Student: What surface does this 78-residue minibinder cover on its target, a bacterial cyclase?

Target sequence: MVRMFVRHKVNDYAAWRKAYDDFEATRASLGASGHGVFRAADDPNDVTAWHDFDSLEKAQAFAGSDELRDAMGNAGVASPPDIWFTNPA

Starting binder: MIYEIEVEDEDGNIITLEFDDDSDTRRASSENGKVVSFWHFPIEGFLAFVVLYKDNDGNLRTLSFEIPEEELEEYRVQ

Predicted structure:
């Protein structure tokens, strides 16, 4: 199991959150499971989310997918995302 | 249009990204690392990039940056 994290700024959290929630079925079809969404304590438009994958290869395929790129472009993401991958400790 | 962008990673290695904004064609290379994937998408006024690569030690890393849309022509390859 690999956990992928994504962090970026958003223009409007409510609008971004709706688009994020609407993307759930597509995320699941690409192998994503689970989720967490967090807003930075000192900047509520600085958003971090995570999703789990069965393997690093699947997580990488999702991170580079056209579906994610299009969703990011449509959701009001306001900064280049930071993306990183973790193993269970 | 075909664009070419060079960016330096945290170890000082040059990563070269080549992409066509009219198609899904994307190519990448690195002096000492291996680019695994990169993508770009529009942000208001900018083209944002994320590069997923392996460093010299084999560790997976990411590099994110943006280029103002009005400056993109400077990277065009004939």
């Amino acid at each position: 199991m690999v956990r992928m994290f994504v962090r970026h700024k958003v223009n409007d959290y409510a609008a971004w959150r709706k688009a994020y929630d609407d993307f759930e079925a597509t995320r699941a079809s690409l192998g994503a499971s689970g989720h967490g969404v967090f807003r930075a304590a000192d900047d509520p438009n600085d958003v971090t989310a995570w999703h789990d994958f069965d393997s690093l290869e699947k997580a990488q395929a999702f991170a580079g997918s056209d579906e994610l790129r299009d969703a990011m472009g449509n959701a009001g993401v306001a900064s280049p995302p930071d993306i990183w991958f973790t193993n269970p400790a | 249009m075909i664009y070419e962008i060079e960016v330096e990673d945290e170890d000082g290695n040059i990563i070269t990204l080549e992409f066509d904004d009219d198609s899904d064609t994307r190519r990448a290379s690195s002096e000492n690392g291996k680019v695994v994937s990169f993508w770009h998408f529009p942000i208001e006024g900018f083209l944002a990039f994320v590069v997923l690569y392996k460093d010299n030690d084999g560790n997976l890393r990411t590099l994110s940056f943006e280029i103002p849309e009005e400056e993109l022509e400077e990277y065009r390859v004939q």

Tutor: It lays its beta strands across a helical stretch, a proline-containing loop and an adjoining strand. All structures here are predictions, and the binding verdicts are computed from them, not measured.

Student: What happens in round one, with W39Y and A48W in the binder?

Tutor: The variant is a poorer predicted binder. Originally W39 lies against target A63, G64 and R69, and A48 against target P80. With one ring shrunk and another added, no reliable pose emerges. The start remains the working design.

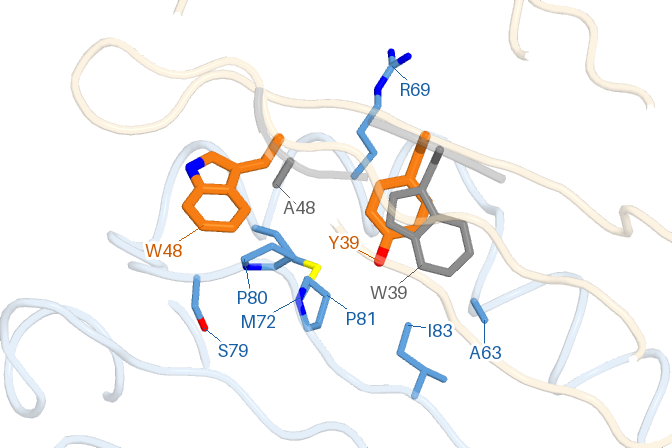
W39Y and A48W, with old side chains gray, new ones orange, and target residues including A63, R69 and P80 blue. These views use one predicted model apiece and draw its polar contacts as dashes; the discussion ignores those that don't recur across predictions.

Student: What about R27K with L52I?

Tutor: The modelled interaction gets much stronger, and both substitutions are kept. Position 27 has no steady target contact either way. L52 touches target Q60 and F85, whereas I52 meets target A63, and binder W39 gains target L68. Beta-branched isoleucine may seat the sheet better, though its effect isn't isolated.

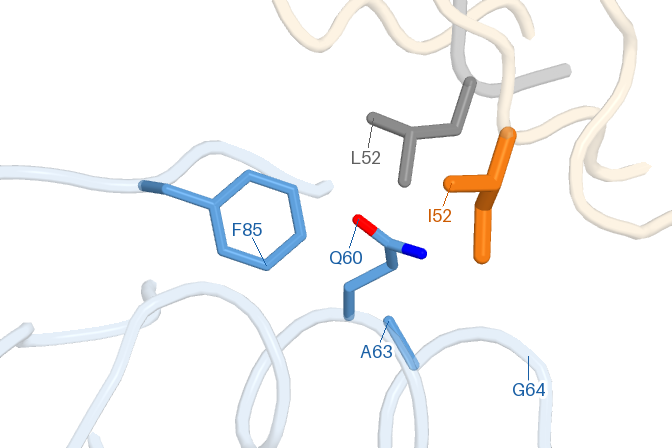
L52I beside target Q60, A63, G64 and F85.

Student: And S37K with H40Y?

Tutor: This pair outperforms the working design in silico and joins it. S37 only grazes target G64; the longer, positive lysine hydrogen-bonds to that backbone and forms a salt bridge with target D66, plausibly helping. Meanwhile, position 40 loses its backbone hydrogen bond to target R69, and binder S64 loses a hydrogen bond to target D82.

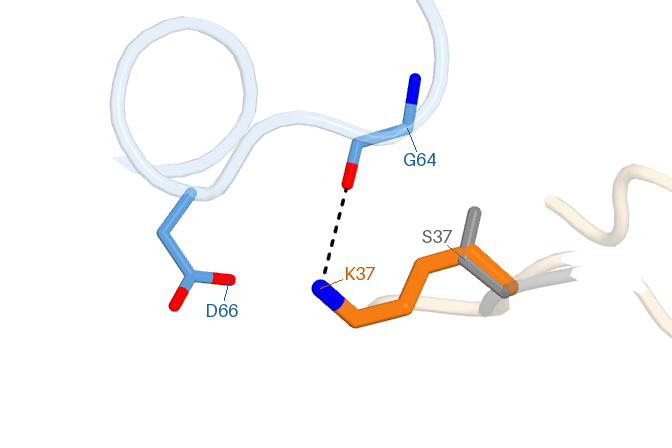
S37K beside target G64 and D66.

Student: How do D57S and E74K fare?

Tutor: Predicted binding is essentially unchanged, so neither is kept. These binder positions, in a loop and a helix respectively, make no steady target contact before or after.

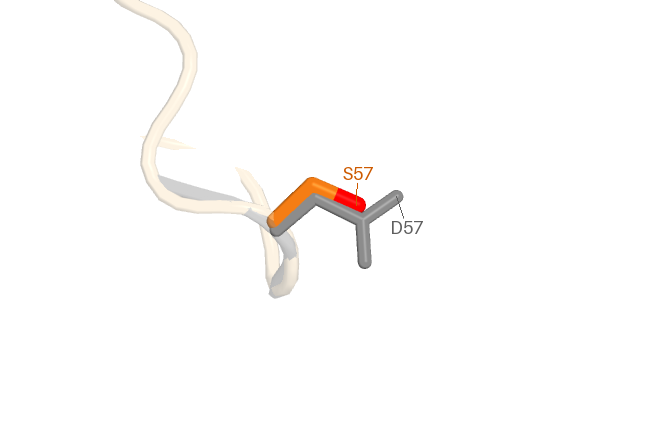
D57S, with no target residue close enough to draw.

Student: Round five pairs V36T with S64W.

Tutor: It is far inferior by the score. V36 normally touches target Q60, while S64 sits against target P80 and hydrogen-bonds to the P81 backbone. The variant cannot be placed with confidence; tryptophan may be too bulky beside that loop.

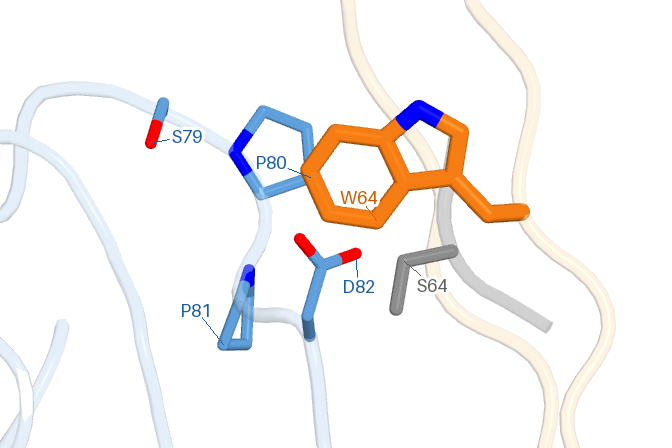
S64W near target S79, P80, P81 and D82.

Student: What do D24S and R26Y do?

Tutor: The modelled interaction gets much weaker. D24 forms a salt bridge with target R69, and R26 with target D66, though each also lies near a like charge. Neither replacement holds a contact, and binder K37 loses its salt bridge and hydrogen bond too.

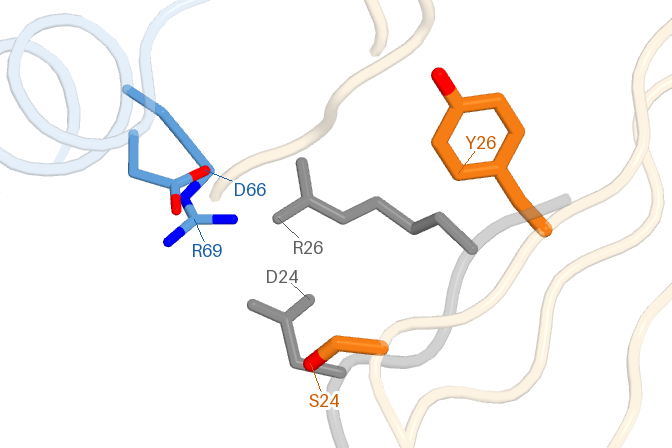
R26Y and D24S with target D66 and R69.

Student: And W39P with I43S?

Tutor: That makes a far poorer predicted binder. W39 hydrogen-bonds to the target's A63 backbone and covers its G64, L68, R69 and M72; proline reaches only A63 and G64, and generally suits strands badly. Position 43 trades packing against target A78 and S79 for a hydrogen bond to the V77 backbone. Lost nonpolar coverage is a likely cause.

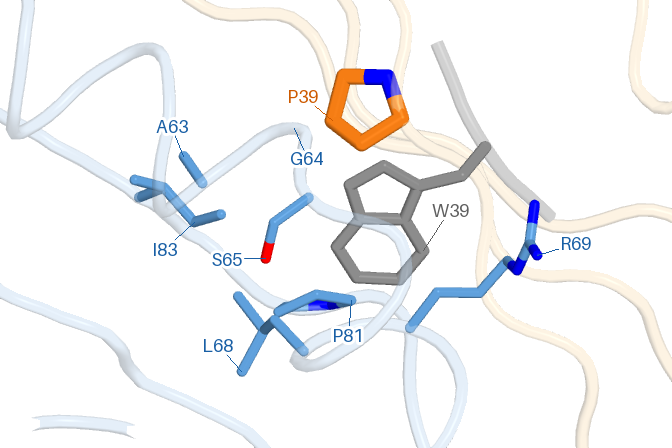
W39P near target A63, G64, L68 and R69.

Student: How about F41W with L60Q?

Tutor: It underperforms badly in silico. F41 nestles among target M72, G73, V77 and P81, and L60 against target L56, Q60 and F85. No dependable pose remains, so crowding by tryptophan and a polar mismatch from glutamine are only possibilities.

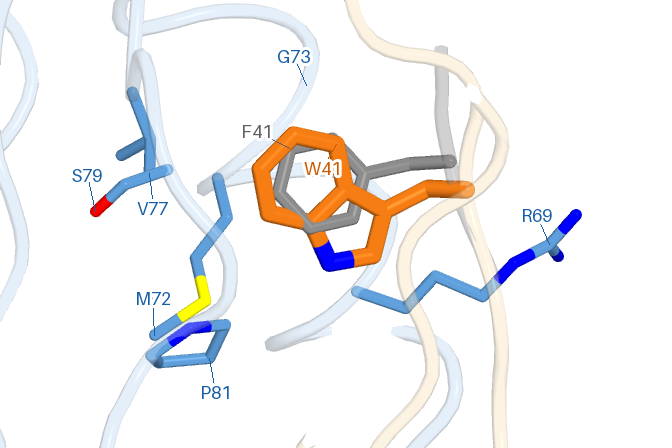
F41W among target M72, G73, V77 and P81.

Student: Round nine combines D24S with I43V.

Tutor: By the score, it is far inferior. Serine again gives up the salt bridge to target R69, and the shorter valine touches target V77 instead of A78 and S79. Both rounds containing D24S fare badly, but neither tests it alone.

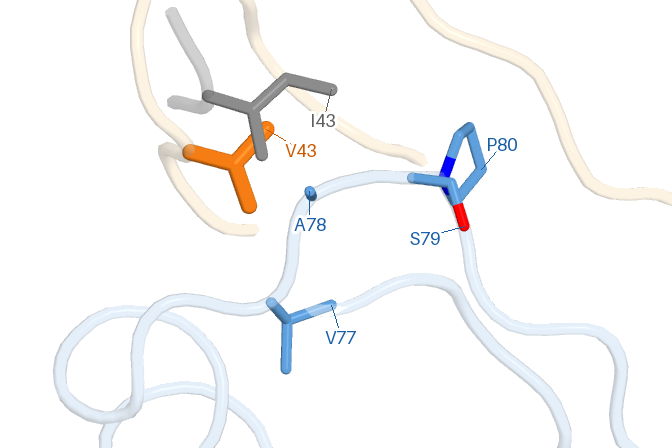
I43V beside target V77, A78, S79 and P80.

Student: What comes of V50F and I52F?

Tutor: The modelled interaction gets weaker. F50 keeps target P81 and adds I83; F52 keeps target A63 and adds G64. However, binder K37 loses target G64, and binder V36 loses target Q60. The larger rings may win contacts at their neighbours' expense.

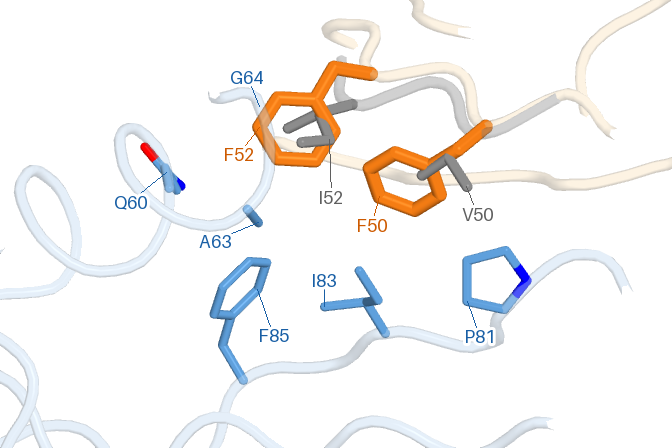
I52F and V50F near target A63, G64, P81 and I83.

Student: And R26P with K37Y?

Tutor: The result is a much poorer predicted binder. Both salt bridges to target D66 disappear. P26 makes no steady contact, while Y37 rests against target Q60, A61 and G64 without lysine's hydrogen bond. Removing both positive charges may matter, as may putting proline in a strand.

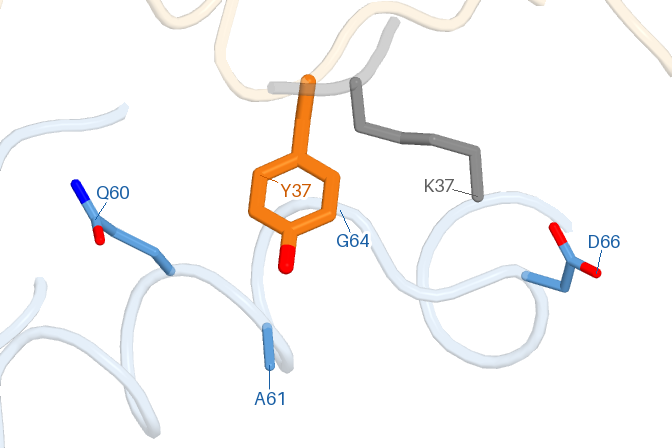
K37Y with target Q60, A61, G64 and D66.

Student: What about F41Y and K54L?

Tutor: In silico, they underperform by a wide margin. The pose shifts: Y41 leaves target G73 and V77, meets L68 and R69, and hydrogen-bonds to the A63 backbone. Position 54 loses its faint touch on target Q60. Perhaps the added hydroxyl fits poorly where phenylalanine sits.

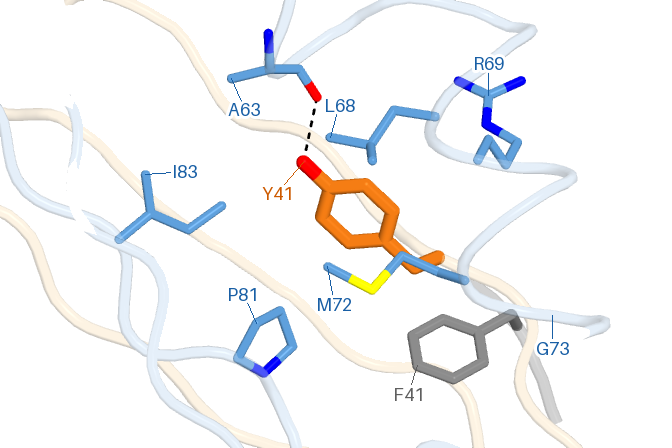
F41Y near target A63, L68, R69, M72 and P81.

Student: Round thirteen brings I43T and I52A.

Tutor: The modelled interaction becomes far weaker. Threonine only brushes target V77 and S79, where isoleucine lies against A78 and S79. Alanine loses target A63, and binder W39 loses its hydrogen bond there. The smaller side chains probably leave the interface underfilled.

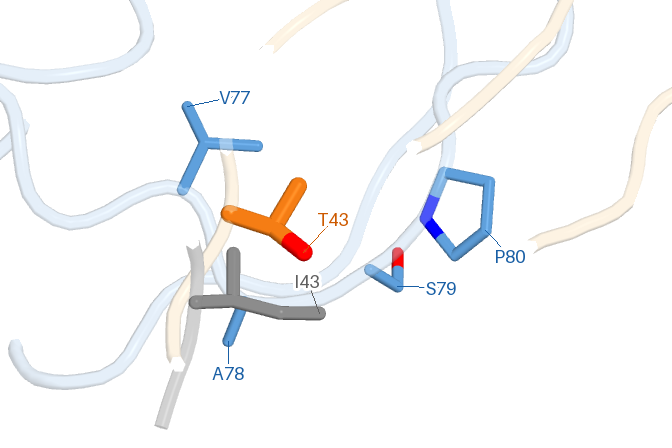
I43T beside target V77, A78, S79 and P80.

Student: How do R26Q and Y40E do?

Tutor: They are far inferior by the score. Y40 hardly reaches target R69, whereas E40 gains a salt bridge and a backbone hydrogen bond to it. Yet binder D24 loses its own bridge to that arginine, and positions 26 and 37 lose theirs to target D66. One new charge pair apparently cannot replace that network.

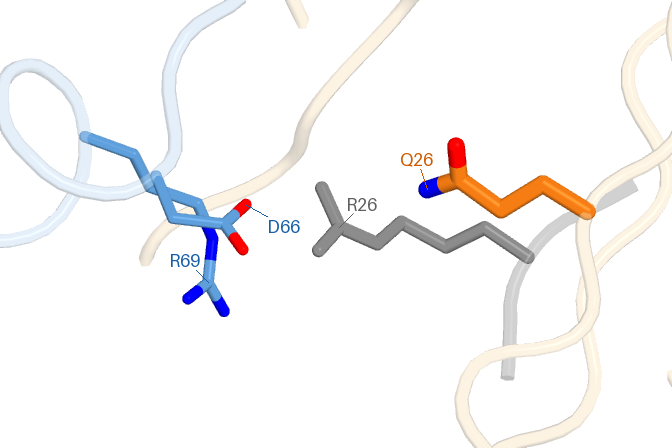
R26Q with target D66 and R69.

Student: And V35P with E70S?

Tutor: This is a better predicted binder and becomes the working design. Neither loop position 35 nor helix position 70 steadily touches the target, before or after. Binder I52 gains target G64 and binder T62 gains target F85, while binder V36 loses target Q60 and binder K37 its salt bridge. These contacts don't clearly explain the gain; proline might stiffen the loop.

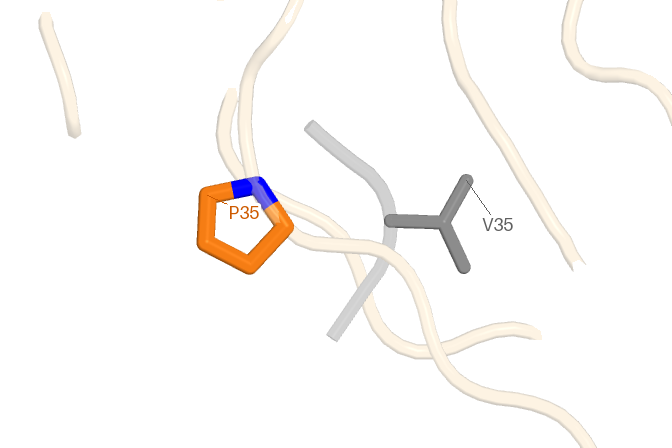
V35P, with no target residue near enough to show.

Student: What happens with F41D and I52K?

Tutor: The design underperforms severely in silico. F41 ordinarily contacts target M72, G73, V77 and P81, and I52 covers target A63 and G64. The variant has no trustworthy pose, probably because burying charges against such nonpolar surfaces is costly.

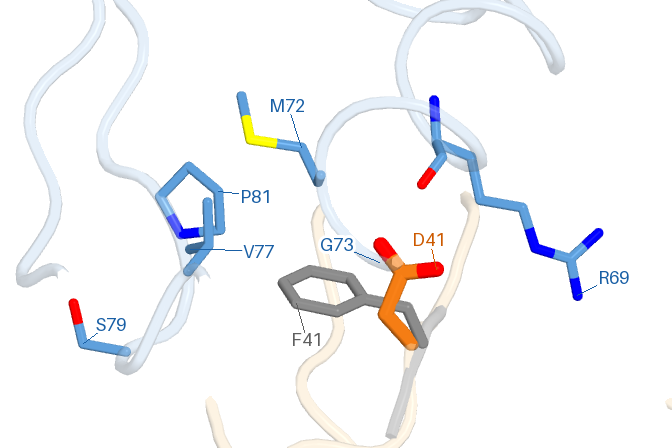
F41D laid onto the earlier design's pose, near target M72, G73, V77 and P81.

Student: How about R26A with F41I?

Tutor: It is about level by the score, so the working design stays. Isoleucine, still hydrophobic, keeps target M72, G73 and V77, exchanging P81 for R69. Alanine loses both the bridge to target D66 and the like-charge proximity to target R69. That bridge seems dispensable here, unless the substitutions offset each other.

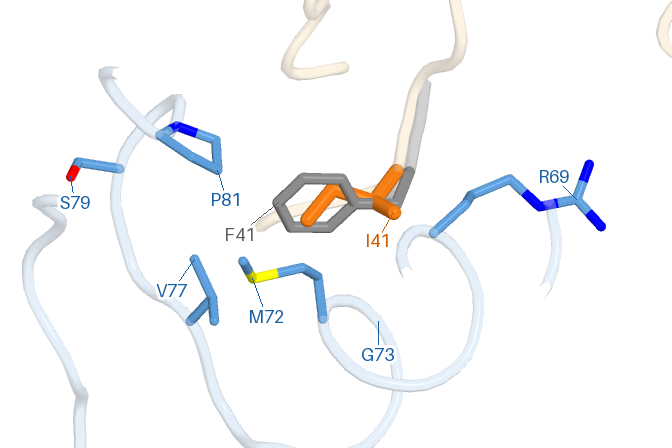
F41I among target R69, M72, G73, V77 and P81.

Student: And L60R with F65V?

Tutor: Together they give a far poorer predicted binder. L60 normally leans on target L56, Q60 and F85, while F65 just skims target P80. No convincing pose results. Arginine probably suits that largely hydrophobic patch poorly, though losing F65 could also disturb the binder's fold.

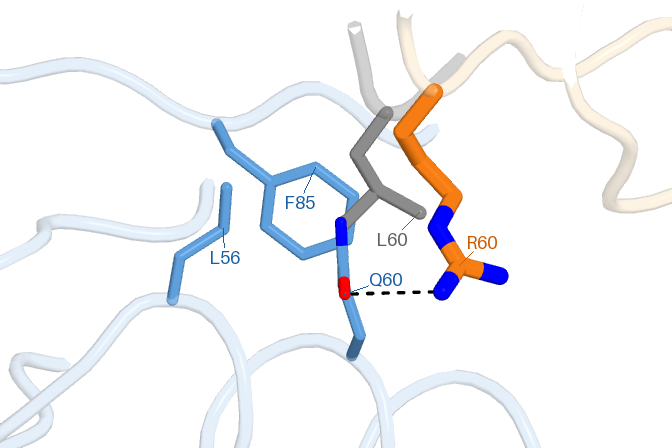
L60R beside target L56, Q60 and F85.

Student: Which design is best overall?

Tutor: The one from round fifteen, carrying R27K, V35P, S37K, H40Y, L52I and E70S. It is a far better predicted binder than the start, with a confidently modelled interface.

Its sequence: MIYEIEVEDEDGNIITLEFDDDSDTRKASSENGKPVKFWYFPIEGFLAFVVIYKDNDGNLRTLSFEIPESELEEYRVQ

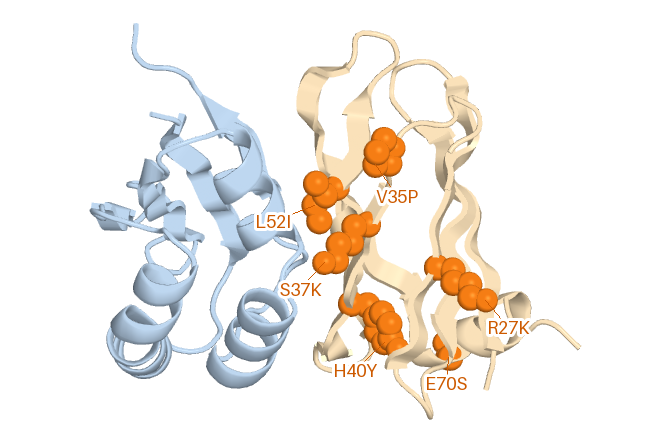
The whole final complex, target pale blue and binder pale orange, with side chains that differ from the start as orange spheres.

Student: So what does this target want from a binder?

Tutor: Substitutions come in pairs here, so individual preferences are inferences. The predictions favor a hydrophobic centre: tryptophan at 39 over target G64, L68, R69 and M72, and phenylalanine, or perhaps isoleucine, at 41 by target M72 and V77. Around it they favor isoleucine at 43 and 52, leucine at 60, and compact A48, V50 and S64 against the target's prolines.

Polar contacts complete the modelled interface. Binder K37, T62 and S64 hydrogen-bond to the target backbone at G64, I83 and P81 respectively, binder D24 pairs with target R69, and a positive side chain lies near target D66.

The predictions disfavor charged or polar replacements at the hydrophobic positions, large rings at 48, 50, 52 or 64, smaller side chains at 39 or 43, and proline within the contacting strands.